# Nanobody replacements against a YlbF family regulator

The target is a YlbF family regulator from Verrucomicrobiaceae.

Target sequence: MTLLAEKSPVLEKTRELCAAIAGDARFVQLQKDVERFLEDDSARLMYQTVHERGEELHQKQHAGIKLAPSEIKEFESARDELLRNDVASAFLDAQGELEALQRTIAKYITTTLEIGRVPTEAELSDEGGCCGGGCGCSH

Starting nanobody, numbered sequentially rather than by an antibody scheme: QVQLQESGGGLVQAGGSLRLSCAASGSYFRYYTMGWYRQAPGKQRELVAVISGGSTDYADSVKGRFTISRDNAKNTVYLQMDSLRPEDTAVYYCNAYLSFPPSIDYWGQGTQVTVSS

Predicted structure:
Amino acid sequence: MTLLAEKSPVLEKTRELCAAIAGDARFVQLQKDVERFLEDDSARLMYQTVHERGEELHQKQHAGIKLAPSEIKEFESARDELLRNDVASAFLDAQGELEALQRTIAKYITTTLEIGRVPTEAELSDEGGCCGGGCGCSH
Amino acid sequence: QVQLQESGGGLVQAGGSLRLSCAASGSYFRYYTMGWYRQAPGKQRELVAVISGGSTDYADSVKGRFTISRDNAKNTVYLQMDSLRPEDTAVYYCNAYLSFPPSIDYWGQGTQVTVSS
């Protein structure tokens, strides 16, 4: 018998968690916001432009290359235009909320595996270790 | 333009407390990952605390003593520093970064924290 046996209590509760997420009206709305973005060519192009330029400038900055004022102004103009777009803003809000949900669930699971019991909210706040290998703290 | 201004630094006795503030200018503050870094004389800048959405993370050396928080209505991030030690003496910098989509890092000018024994 393993923790991942087909009828294990852990997998049964995991499926119940997924059902709660899928049936949540807020989650359904967030999915609609993502779908609207994926079908909006203008919003997608704005996002792609900011993503590509942001990545390039971020890499230059971390390599110690001084950014030209014109590059910064161009990027900030494109970013501001993206953030003013209602379809893009709703998408970014949706992605942020979905990431927060996923991160919260992952924190509960990771902390439980570490301490062998259900953590308190204080214990979740004290779980640290940013920038270990595989941590995304560099950006 | 995102501009960051730190305040709240100063001289404090070991065991004391300080609260640092970082006021951010510009729109869309809620999308940013905010952090506090510090740099002691002769050392490299190191991460102290970071907050992204509702998630926080801390350097091991400050866990249990420092608390990062944010107030999106005021565009401000805070670092509450308790049980201060002489080793916490450094210039503390506020940082802002938007990781999705990627952006450049923004830094404040820094605020000096000095902890006397």

All structures and binding effects here are computed predictions that only experiments could confirm.

## Candidate 1

F100W enlarges an aromatic residue in the binder's CDR3. The starting design, the first parent, has no reliable pose, so F100's contacts are unknown. Is this variant worth synthesizing for tighter binding?

Prediction: Probably not; binding looks unchanged. W100 forms a modelled hydrogen bond to target E99, apparently to little benefit. The parent stays.

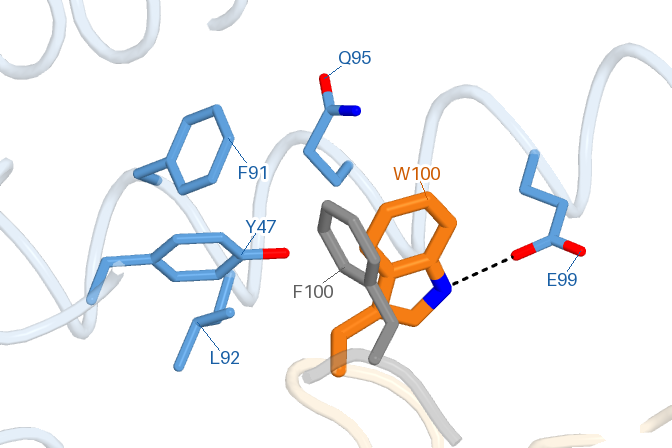
F100W near target Y47, L92 and E99, with the old side chain gray, the new one orange and target residues blue. Throughout, dashed lines are the polar contacts of just the one model drawn; the text follows the consensus of the predictions, so the two can differ.

## Candidate 2

D57N removes a negative charge from the binder's CDR2, whose contacts are also unknown. How does it affect complex formation?

Prediction: Complex formation is expected to be unaffected. The pose remains uncertain, so contacts offer no explanation. The parent stays.

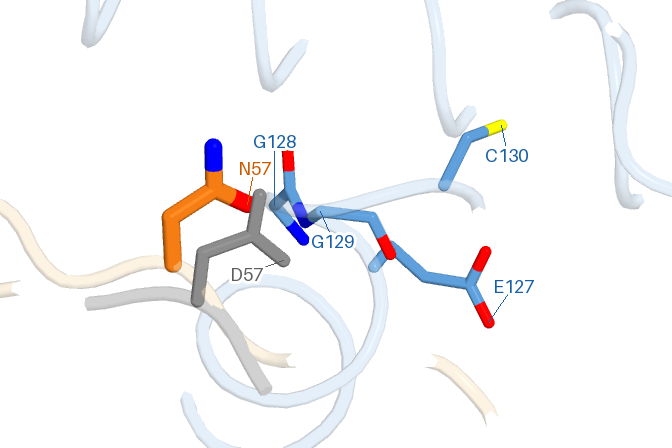
D57N near target E127, G128, G129 and C130.

## Candidate 3

I104P puts proline into CDR3, where the isoleucine has no established partners. What is the expected binding outcome?

Prediction: Probably improved binding. A credible pose emerges, with P104 against target L57, L67 and F75. Proline's nonpolar ring suits this hydrophobic patch, and its restricted backbone may hold the loop in a useful shape. This candidate becomes the parent.

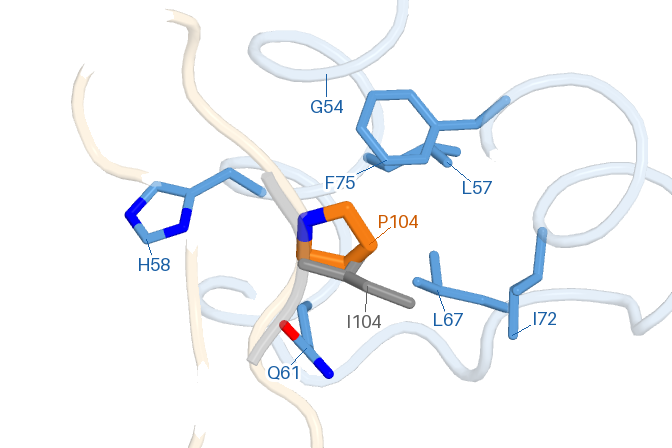
I104P near target L57, L67 and F75.

## Candidate 4

F100I, S103R and Y106V all alter CDR3. F100 rests against target Y47, F91, L92 and Q95. S103 touches target F75 and makes a backbone hydrogen bond to H58, while Y106 hydrogen-bonds to target E76. Do these replacements weaken or strengthen the binder's grip?

Prediction: They weaken the modelled grip greatly, leaving no dependable pose. Lost aromatic surface, a missing hydroxyl or arginine's bulk could each contribute. The parent stays.

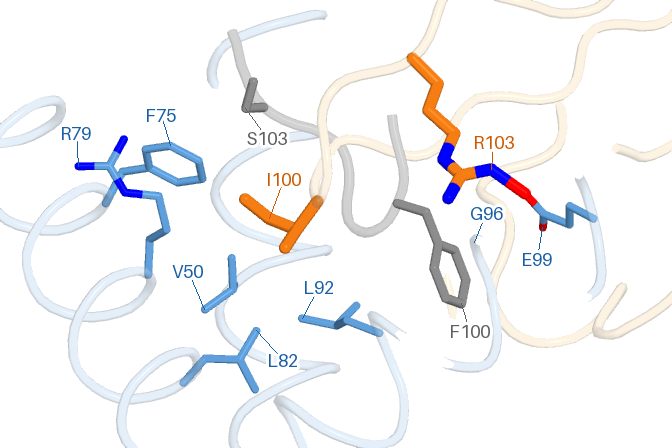
F100I and S103R near target F75, R79 and L92.

## Candidate 5

S103D alone changes the serine beside target H58 and F75. Does it cost anything in binding?

Prediction: Yes, much of the predicted binding is lost, along with the pose. Aspartate is larger and charged, and may fit poorly against a nonpolar ring. The parent stays.

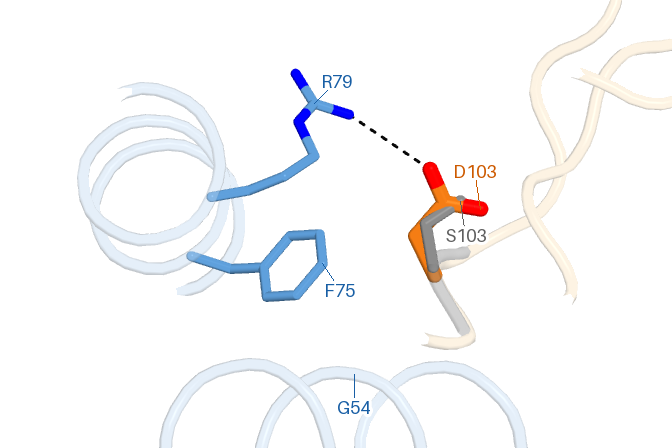
S103D near target G54, F75 and R79.

## Candidate 6

D57S, S103N and P104A come together. Binder D57 touches target G129 and C131 and hydrogen-bonds to their backbone. S103 meets target H58 and F75, and P104 covers target L57, L67 and F75. What is the net effect on binding?

Prediction: A large net loss in computed binding, with no reliable pose. Alanine gives up the ring that helped earlier, though the other replacements may also matter. The parent stays.

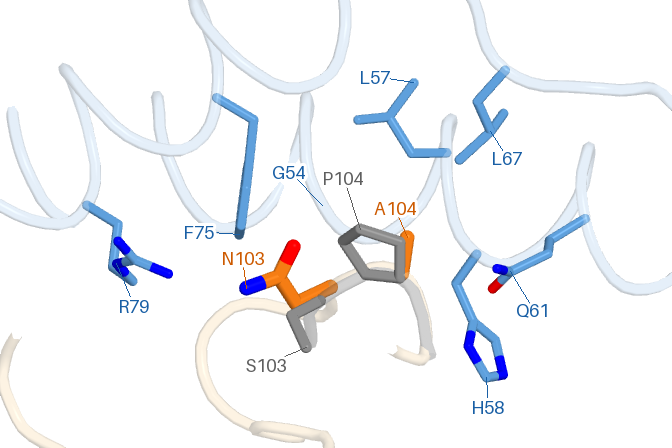
P104A and S103N laid onto the parent's pose, near target L57, H58 and F75.

## Candidate 7

Y32Q in CDR1 joins Y97T and S103R in CDR3. Y32 hydrogen-bonds to target R79, Y97 lies against target H139, and S103 meets target H58 and F75. Is this variant worth making for tighter binding?

Prediction: No, it probably binds far worse, and its placement is uncertain. Two aromatic rings disappear while position 103 grows, so the cause cannot be singled out. The parent stays.

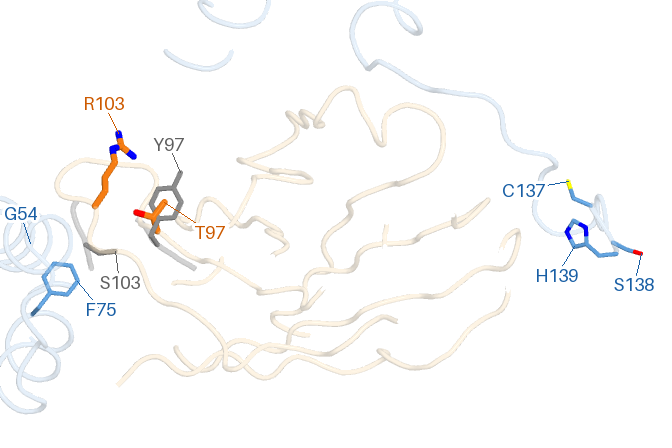
S103R and Y97T near target F75 and H139.

## Candidate 8

S103I puts a hydrophobic side chain where serine touches target F75 and bonds through its backbone to H58. What happens to complex formation?

Prediction: It is predicted to be strongly disfavored, and no clear pose survives. Isoleucine might seem a natural partner for phenylalanine, but it fares badly just as aspartate does, suggesting that size matters more than polarity here. The parent stays.

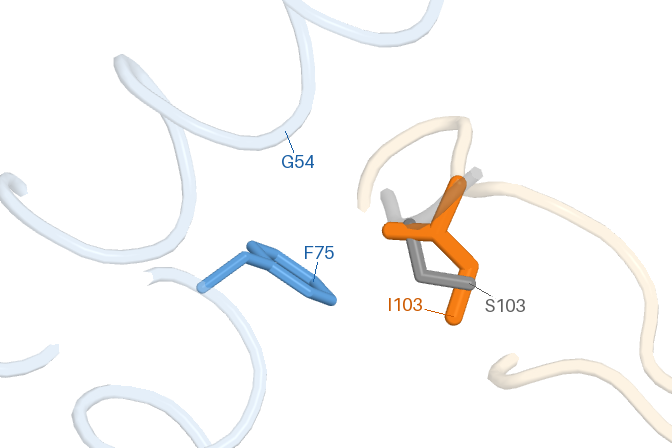
S103I near target G54 and F75.

## Candidate 9

Y28F and Y32L in CDR1 accompany S103N. Y28 lies against target D80 and L83, Y32 hydrogen-bonds to target R79, and S103 meets target H58 and F75. What binding outcome is expected?

Prediction: Probably much diminished binding, without a trustworthy pose. Leucine cannot reproduce Y32's hydrogen bond, but enlarging residue 103 could be enough to explain the loss. The parent stays.

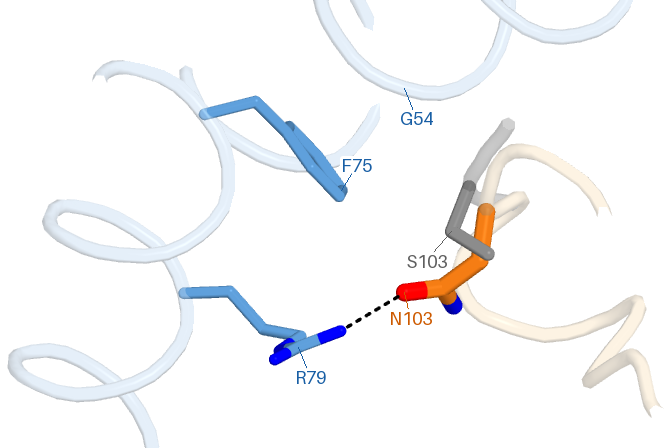
S103N near target G54, F75 and R79.

## Candidate 10

Y97G, F100L and Y106V replace three CDR3 aromatics. Y97 touches target H139, F100 contacts target Y47, F91, L92 and Q95, and Y106 hydrogen-bonds to target E76. Does the grip weaken or strengthen?

Prediction: The modelled grip weakens, and the pose becomes uncertain. S103 is intact, which suggests that at least one of these positions also matters, perhaps for its broad ring surface. The parent stays.

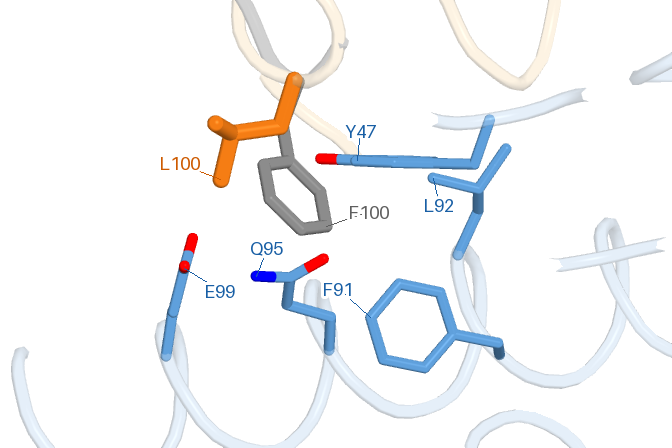
F100L near target Y47, F91, L92 and Q95.

## Candidate 11

D105G removes a CDR3 side chain. D105 hydrogen-bonds to target H62 and, through its backbone, to target Q61. Is there a cost in binding?

Prediction: Yes, a large predicted cost, with no settled pose. Glycine cannot make a side-chain hydrogen bond, and its flexibility may loosen the loop next to P104. The parent stays.

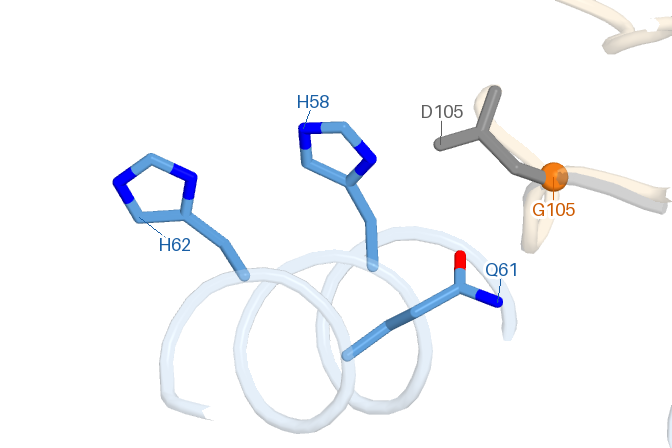
D105G near target H58, Q61 and H62.

## Candidate 12

S103T adds a methyl group to the serine that meets target H58 and F75. What is its net effect on binding?

Prediction: A large net loss in modelled binding, and the pose goes too. Threonine keeps the hydroxyl, so that group alone is insufficient. Tight space or a loop shape that favors serine would fit every replacement tried here. The parent stays.

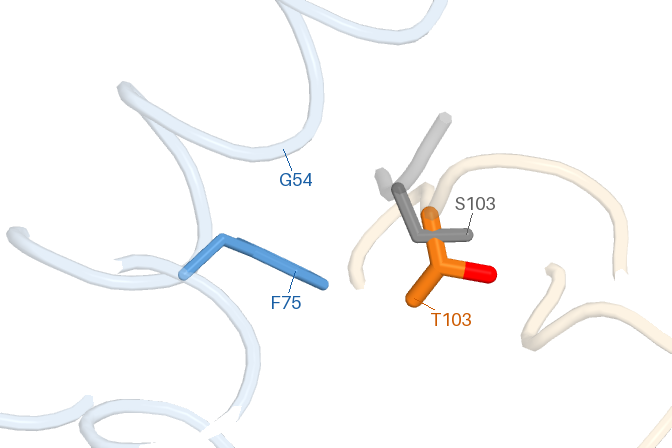
S103T near target G54 and F75.

## Candidate 13

D57E, F100I and P104G alter CDR2 and CDR3. D57 meets target G129 and C131, F100 contacts target Y47, F91, L92 and Q95, and P104 covers target L57, L67 and F75. Would synthesis be worthwhile for tighter binding?

Prediction: No, it probably binds far worse and has no convincing pose. Glycine surrenders proline's rigidity and nonpolar contact, a plausible cause that is not isolated here. The parent stays.

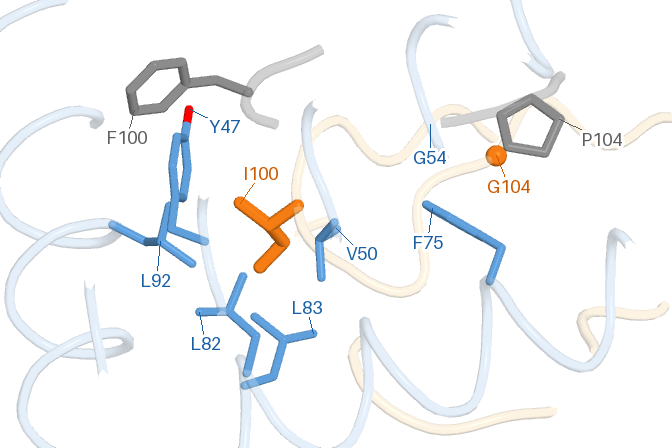
F100I and P104G laid onto the parent's pose, near target Y47, F75 and L92.

## Candidate 14

Y31E in CDR1 joins F100L and P102N in CDR3. Y31 touches target L83, L92 and D93, F100 touches target Y47, F91, L92 and Q95, and P102 lies along target H51, G54 and E55. How does complex formation respond?

Prediction: It is expected to be strongly disfavored, with no reliable pose. Glutamate may suit neither the target's leucines nor its acidic D93, and the CDR3 replacements may add to the loss. The parent stays.

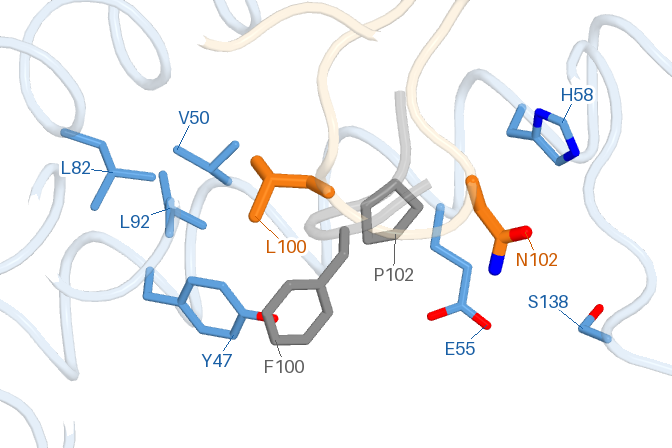
P102N and F100L near target Y47, E55 and L92.

## Candidate 15

Y28I, S55P and P102A span all three CDRs. Y28 touches target D80 and L83, S55 only grazes target R103, and P102 lies along target H51, G54 and E55. What is the expected effect on binding?

Prediction: Probably much improved binding. I28 contacts target R79 and L83, and P55 settles against target R103. A102 keeps proline's partners and adds a backbone hydrogen bond to target H51.

The pose shifts. Binder F100 gains contact with target H51 and trades packing against Q95 for a backbone hydrogen bond to it. Binder L98 leaves target R79, and S103 loses its bond to target H58. A firmer CDR2 contact may help, but no replacement can be credited alone. All three pass into the new parent.

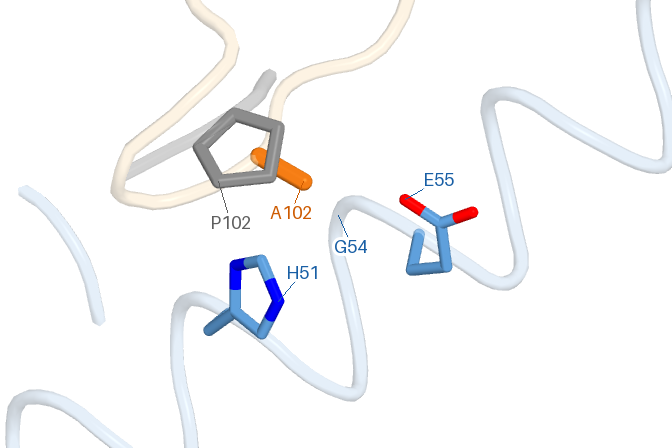
P102A near target H51, G54 and E55.

## Candidate 16

I28Y and A102P restore earlier residues, alongside P101L in CDR3. I28 touches target R79 and L83, P101 touches target Y47, V50 and H51, and A102 lies along target H51, G54 and E55, with a backbone bond to H51. Is the grip weakened or strengthened?

Prediction: The computed grip strengthens. Y28 again meets target D80 and L83, L101 keeps proline's partners, and P102 keeps alanine's packing without the hydrogen bond.

The pose shifts again. Binder Y32 and L98 gain packing against target R79, and Y97 against target H139. F100 loses its contact with target H51 and its bond to Q95, and S103 leaves target F75. Leucine may fill its largely nonpolar site better, though its effect is not isolated. The previous candidate's I28 and A102 appear dispensable. This becomes the parent, retaining P55.

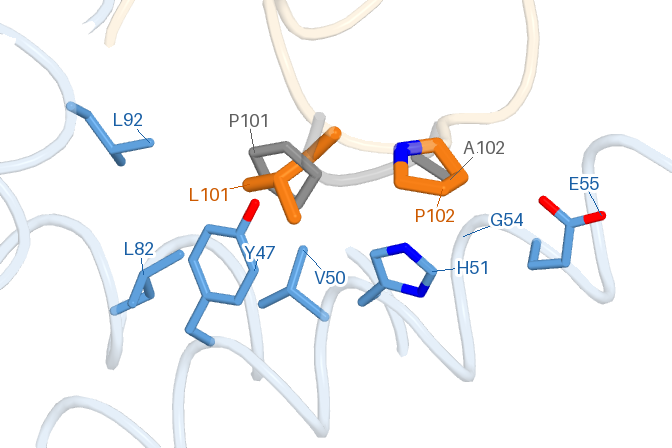
A102P and P101L near target Y47, V50, H51 and E55.

## Candidate 17

S27W in CDR1 accompanies P104K and D105T in CDR3. S27 only brushes target R79, P104 rests against target L57 and F75, and D105's backbone hydrogen-bonds to target Q61. Do these replacements cost any binding?

Prediction: Yes, predicted binding falls sharply, and the pose is lost. A flexible, charged lysine seems ill suited to the hydrophobic patch, although tryptophan's bulk or threonine's branching could contribute. The parent stays.

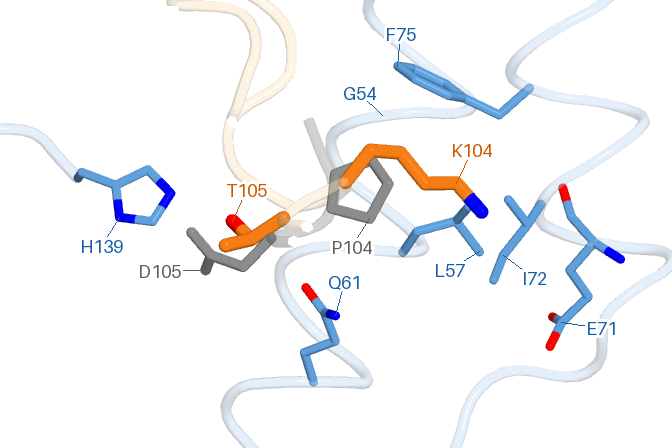
P104K and D105T laid onto the parent's pose, near target L57, Q61 and F75.

## What the target wants from a binder

Candidate 16 is the best design. It differs from the start by S55P, P101L and I104P, has a confidently modelled interface and is predicted to bind far better.

Final sequence: QVQLQESGGGLVQAGGSLRLSCAASGSYFRYYTMGWYRQAPGKQRELVAVISGGPTDYADSVKGRFTISRDNAKNTVYLQMDSLRPEDTAVYYCNAYLSFLPSPDYWGQGTQVTVSS

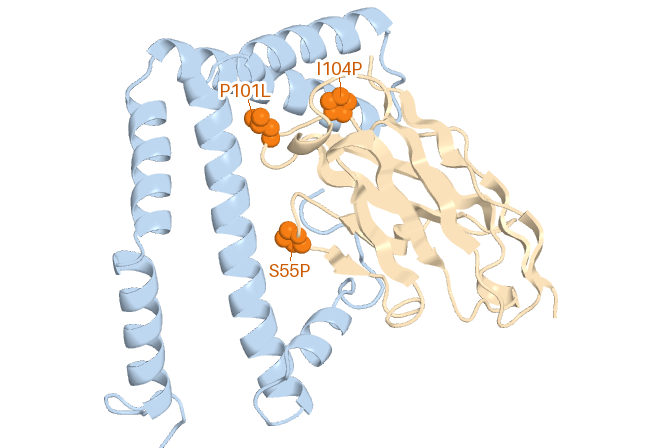
The final complex, with the target pale blue, the binder pale orange and side chains that differ from the start as orange spheres.

The predictions favor a well-shaped, largely nonpolar CDR3 against the target's helices. The clearest evidence supports proline at binder position 104, against target L57 and F75, flanked by serine at 103 and aspartate at 105. The favored loop also places leucine 101 against target Y47, V50 and H51, proline 102 along target H51, G54 and E55, and phenylalanine 100 against target Q95, G96 and E99. Alanine at 102 also appears tolerated.

Around this core, the models favor tyrosines that combine packing with hydrogen bonds: binder Y31 with target D93, Y32 with target R79, and Y106 with target E76. Binder R30 forms a salt bridge with target D93, and P55 rests against target A100 and R103. The individual contributions of these residues remain unresolved.

The predictions argue against anything larger than serine at 103 and against glycine at 105. On weaker evidence from combined replacements, they also discourage giving up P104 or stripping aromatic rings from CDR3.